# Side-chain substitutions in a minibinder against a DUF3168 protein

A tryptophan lies on the β-sheet of a DUF3168 domain-containing protein from Robiginitomaculaceae, in a site that also includes histidines and a loop bearing a proline and an aspartate. This surface is the target of a 73-residue helical minibinder. All structures and binding outcomes described here come from computation, and none has been measured.

Target sequence: MSDADQIQSVAKAIHTALTNDISIQSLLGNSPRLYDHVPEDPIYPYLSYGDMRSTDVGGDNRPMTSHALSLHIWSRYSGRAEIMQCLAAVIDALESETFILTDANLVSANILYTDHFRAPDGRTLHGLIRVNITTHSLEEA

Starting binder: DDDEVIEFLYRLAVDYVDYEELRELYQAGNKREYLELLLDGAEEWLERDGTDEDAERYAEMIDKAKELLRRYQ

Co-folded model of the target and the binder:
Amino acid sequence: MSDADQIQSVAKAIHTALTNDISIQSLLGNSPRLYDHVPEDPIYPYLSYGDMRSTDVGGDNRPMTSHALSLHIWSRYSGRAEIMQCLAAVIDALESETFILTDANLVSANILYTDHFRAPDGRTLHGLIRVNITTHSLEEA
Amino acid sequence: DDDEVIEFLYRLAVDYVDYEELRELYQAGNKREYLELLLDGAEEWLERDGTDEDAERYAEMIDKAKELLRRYQ
């Protein structure tokens, strides 16, 4: 099992969890607006996937991988209600028991950081969620 | 315009900025350092994640950003 396969599995599991969540469908559309590459002139609100980095964090006797990723939500509602609802829905989806990996053992899934900011254009709110997914890689040899 | 340039940098640099520092600079009205932080983040994205095509495509906006930074002297 390669590290690349684990990264792909984590990314797929997150996308699946968000795609199938009813609250996310209600807020971000059905099929929800979840983008790796944000289209020109997107419909708001939407979620874009940010950086994803993986690091070995286990000791010599238990290999574990930490996968850190950022999720960005963009809202143009005339207040904070929409961005706050989107943030809550994403957090709930990622903490749900239905978040299941197929190619690695899930050790933990933690929401490390949640905040929102007014973007410089003055009309867009930007939500940020930072997530850590820790996996146990079974030895193949 | 200036706001378009700043928003472009913000969207490009989203994973390469310290949001607590960015918020503090914005709230203090420190426009020069705010823009400098965004420009640094955008250039880091281009170096680490951007392709040669991205660098060509965004060169004009990066040049506009550097010109804007000089005006904030």

Each candidate is made from, and compared with, the best design so far, called the parent. Substitutions are always in the binder.

## E20->R

E20, in helix 2, has no lasting contact with the target. Reversing its charge makes predicted binding much weaker. The arginine finds no steady partner either, while binder Y34 loses touch with target P120. These contacts do little to explain so large a loss.

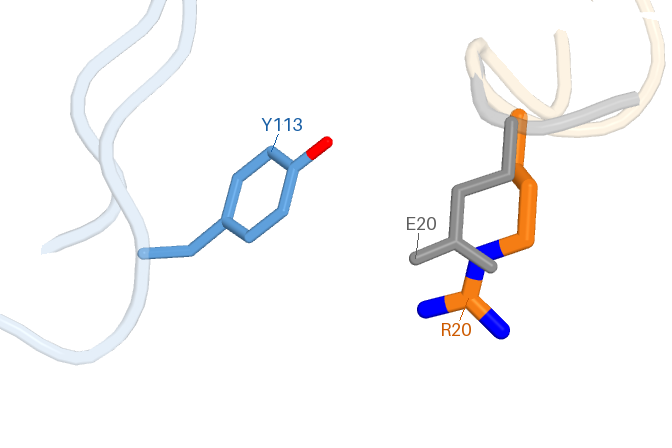
E20->R near target Y113, with the old side chain in gray, the new one in orange and target residues in blue. Dashes in these pictures mark polar contacts in a single prediction; the text counts only contacts that most of the models share.

## D15->G

D15, in the loop after helix 1, rests against target G50 and D51 and hydrogen-bonds to H72 and the D51 backbone. Glycine here is strongly disfavored by the calculation, which yields no reliable bound arrangement. Removing the carboxylate probably costs a polar anchor, and glycine may also loosen the loop.

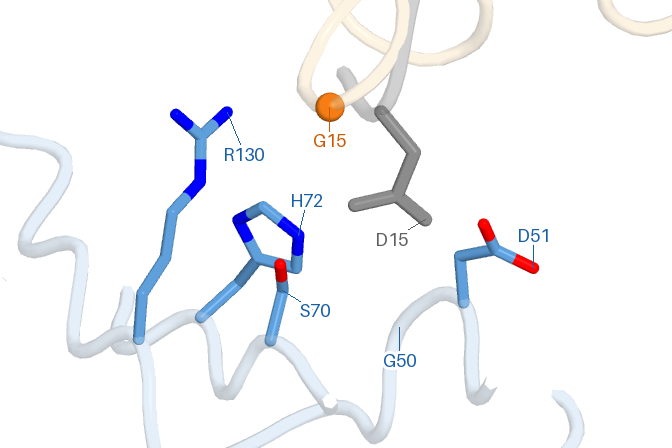
D15->G, superimposed on the parent's pose, with target G50, D51, S70 and H72.

## E7->R/R11->N

In helix 1, E7 hydrogen-bonds to the backbone of target D121, close to that residue's negative charge. Binder R11 lies against target W74 and hydrogen-bonds to Y44 and Y46, near the like-charged R76. Computed binding goes down sharply when both are replaced, and the binder's placement becomes uncertain. Asparagine may be too short to reach the tyrosines, but the two effects cannot be separated.

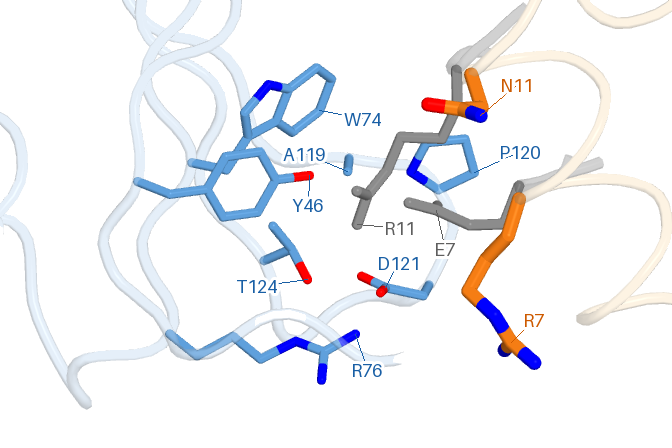
E7->R/R11->N, overlaid on the parent's pose, with target Y46, W74, R76 and D121.

## Y10->E

Y10, in helix 1, sits among target W74, A119, P120 and H126, and hydrogen-bonds to the histidine. The glutamate candidate is a far poorer predicted binder, with no dependable model of the complex. A carboxylate presumably cannot replace the ring's broad surface, and is costly to withdraw from water.

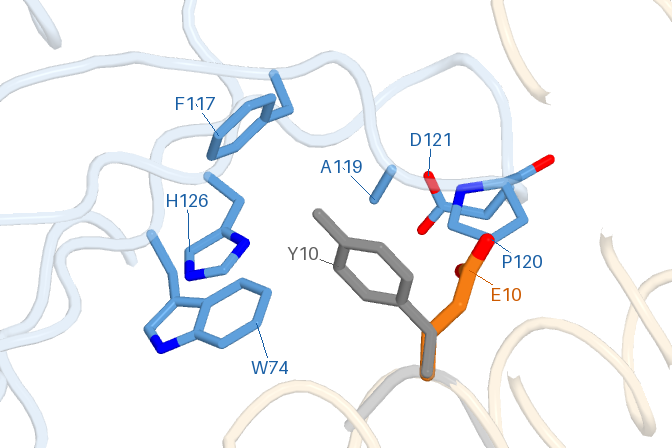
Y10->E, placed in the parent's pose, among target W74, A119, P120 and H126.

## Y19->W

From helix 2, Y19 touches target F117, H126 and L128. With tryptophan, the modelled interaction gets weaker. The new ring meets the same residues, so the contacts offer no clear cause, although its extra bulk may fit less comfortably.

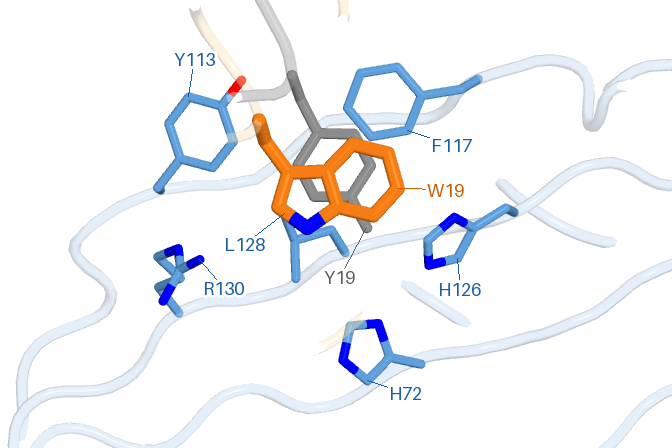
Y19->W beside target F117, H126 and L128.

## I6->M/E7->S

These helix 1 neighbors face the target loop, I6 touching P120 and E7 bonding to the D121 backbone. Predicted binding is weaker after the double substitution. Methionine still reaches P120, and serine touches and hydrogen-bonds to D121. Keeping the same partners is apparently not enough, though which substitution is responsible remains unresolved.

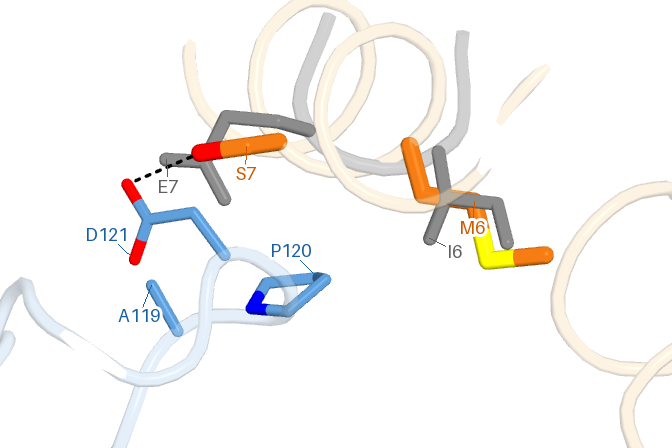
I6->M/E7->S against target A119, P120 and D121.

## I6->W/E7->H

Aromatic rings now replace the same pair, which in the parent contacts target P120 and D121. The calculation heavily disfavors this candidate. Binder W6 stays on P120, H7 meets target W74, D121 and T124, and binder D3 reaches D121, but R11 loses its hydrogen bond to target Y44. The rings may shift helix 1 enough to outweigh the added contacts.

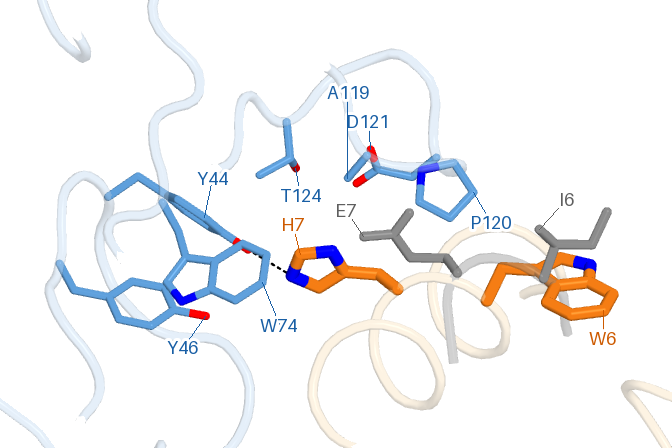
I6->W/E7->H with target Y44, W74, P120, D121 and T124.

## D15->R/Y16->F

In the binder's loop, D15 bonds to target H72 and the D51 backbone, whereas Y16 has no steady partner. Computed binding falls steeply with both replaced, and no trustworthy complex emerges. Arginine might seem suited to the acidic D51, but it cannot accept hydrogen bonds as aspartate does. That is a plausible cause, although Y16->F may contribute.

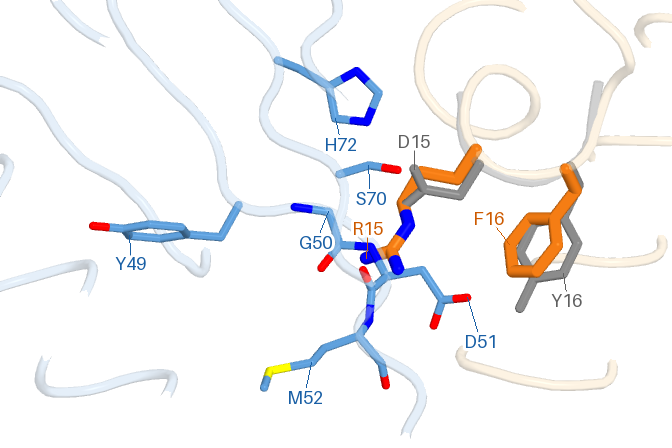
D15->R/Y16->F, superimposed on the parent's pose, near target G50, D51 and H72.

## Y10->K/R23->Y

Binder Y10 lies between target W74 and the proline loop. R23, in helix 2, forms a salt bridge with target D115, bonds to the H116 backbone and leans on F117. Replacing both gives a much poorer predicted binder whose position cannot be assigned reliably. Losing the ring at position 10 could explain this, as with Y10->E, and so could losing the salt bridge.

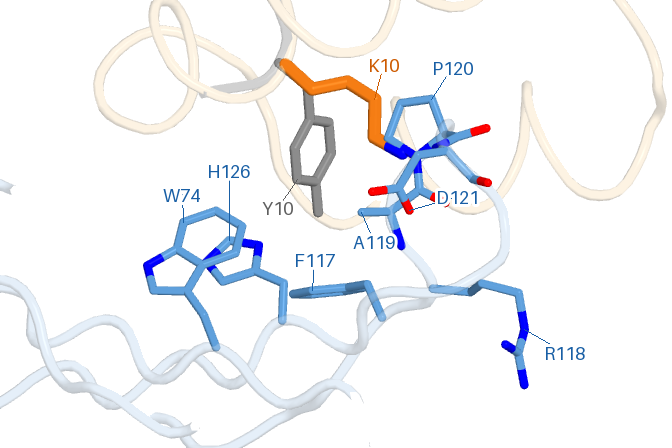
Y10->K, overlaid on the parent's pose, with target W74, A119, P120 and H126.

## E7->M/L39->I

E7 bonds to the backbone of target D121, while L39, in helix 3, makes no persistent target contact. The modelled interaction weakens. Methionine spreads over target A119, P120, D121 and T124, and binder Y26 reaches P120, but R11 loses its bond to target Y46 and D15 no longer nestles against D51. The branched isoleucine may disturb the binder's own helices, though neither substitution is tested alone.

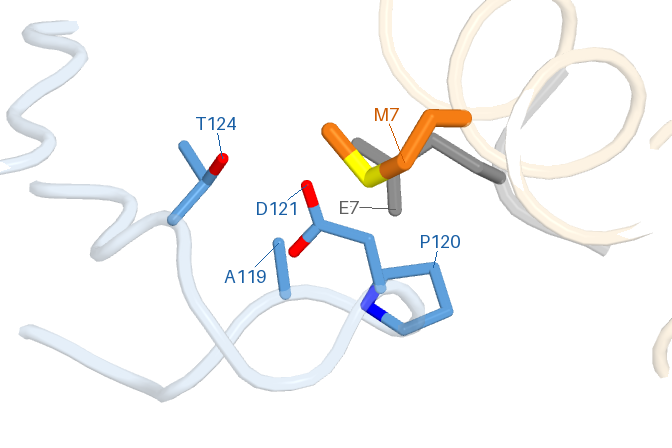
E7->M alongside target A119, P120, D121 and T124.

## E7->M/Y19->M

Methionines replace E7, next to target D121, and Y19, which touches target F117, H126 and L128. Predicted binding is stronger, and this candidate becomes the parent. M7 lies along target A119, P120 and D121, M19 keeps only F117, and binder V14 loses contact with W74.

Removing a negative charge beside D121 may help, as may a slimmer, more flexible residue at position 19. Yet every earlier replacement of E7 also removes that charge, in candidates that fare worse, so the gain can be assigned only to the pair.

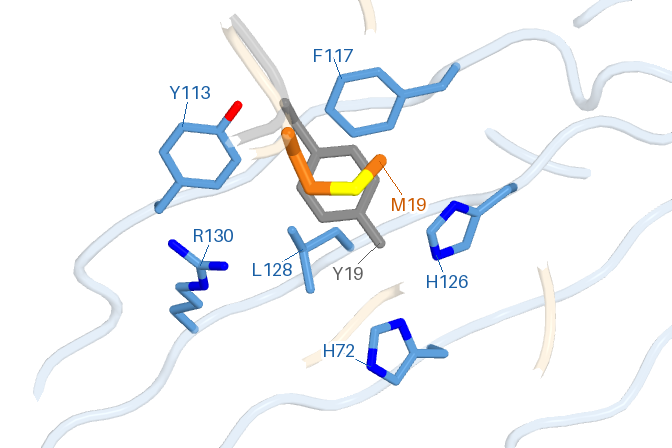
Y19->M beside target F117, H126 and L128.

## I6->L

In the new parent, I6 still touches target P120. Computed binding goes up with leucine, which is carried forward. The partner is unchanged, and so is the size of the side chain. Moving the branch away from the backbone probably improves the fit against the proline ring or steadies helix 1.

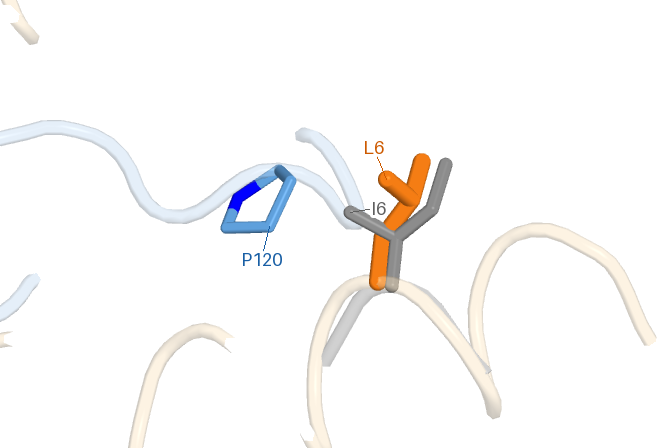
I6->L next to target P120.

## D49->E

D49, in helix 3, has no steady target contact in this parent. Lengthening it leaves predicted binding about the same, and the parent is retained. Glutamate comes near the like-charged target D51, apparently at little cost.

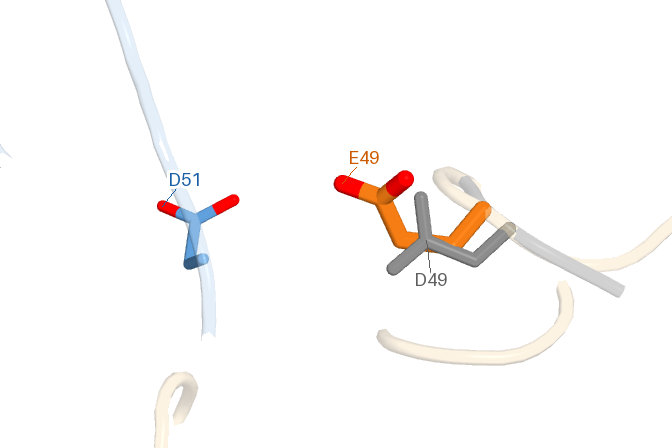
D49->E near target D51.

## D15->K/R23->A

Binder D15 now hydrogen-bonds to target S70 as well as H72 and the D51 backbone, and R23 pairs with target D115 and the H116 backbone. The double substitution is disfavored by the calculation. Lysine still touches G50 and D51, and alanine touches F117, but all those polar links disappear.

Elsewhere, binder V14, Y16 and M19 gain contacts while D3 and Y26 lose theirs. The new contacts seem not to compensate for the missing bonds, though the cost cannot be divided between the two positions.

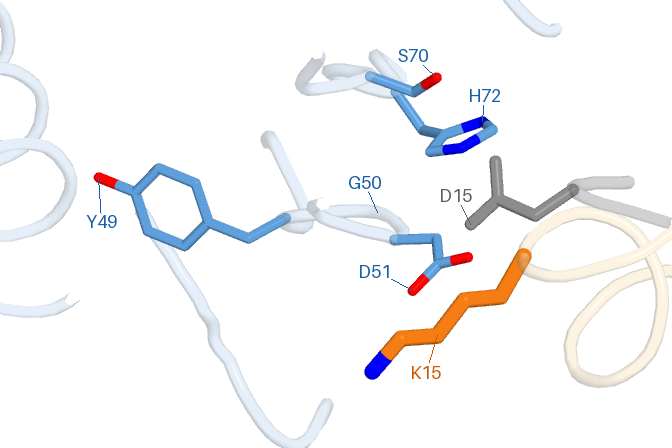
D15->K with target G50, D51, S70 and H72.

## R70->K

R70, in helix 4, does not engage the target. Computed binding is essentially unchanged with lysine, so the parent stays. Lysine makes no contact either, consistent with a conservative exchange away from the interface.

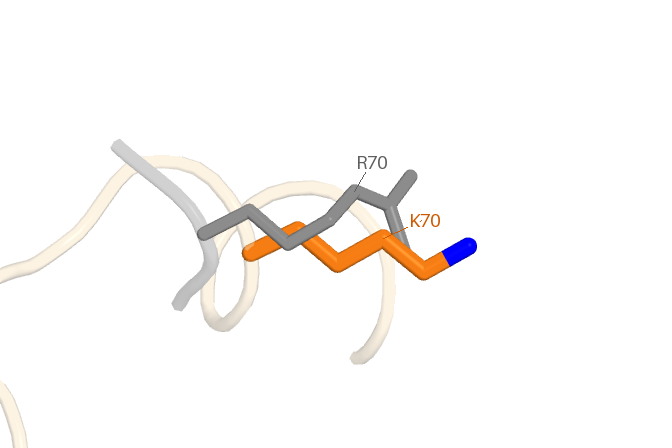
R70->K, with no target residue close enough to be drawn.

## L6->I/D15->V

L6, on target P120, reverts to isoleucine, and valine replaces the D15 that bonds to target D51, S70 and H72. The modelled interaction gets much weaker. I6 keeps P120, but V15 touches only G50. Binder R23 also loses its bond to the H116 backbone, although M7 and V14 gain contact with target W74. The reversal undoes an earlier gain, and the lost hydrogen bonds probably add to the damage.

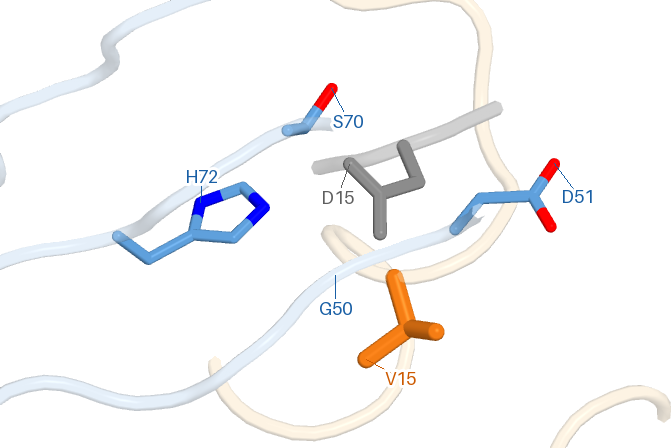
D15->V with target G50, D51, S70 and H72.

## The design with I6->L/E7->M/Y19->M

The best design combines these three substitutions and is a far better predicted binder than the starting one.

Final binder: DDDEVLMFLYRLAVDYVDMEELRELYQAGNKREYLELLLDGAEEWLERDGTDEDAERYAEMIDKAKELLRRYQ

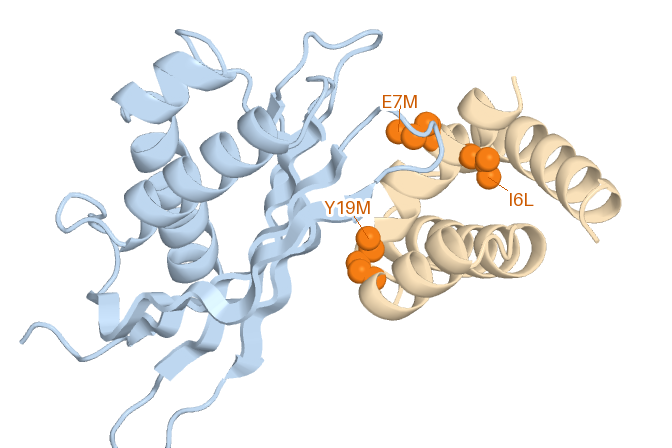
The whole final complex, with the target in pale blue, the binder in pale orange and the side chains changed by I6->L/E7->M/Y19->M as orange spheres.

## What the target asks of a binder

The predictions favor an aromatic center supported by polar anchors. Binder Y10 fills the space among target W74, P120 and H126, with V14 against the histidines and R11 reaching W74 and Y44. Position 15 appears to need a short hydrogen-bond acceptor for target S70, H72 and the D51 backbone, since every candidate lacking the aspartate fares worse. R23 supplies a positive charge for target D115, although it, like R11, is replaced only alongside another residue.

Around these anchors, the calculation prefers medium-sized nonpolar side chains: leucine at position 6 on target P120, and methionines together at 7 and 19, on the proline loop and F117. It argues against a charged residue at 10, tryptophan at 19, paired aromatic rings at 6 and 7, arginine at 20, and trading the polar anchors for additional surface contact.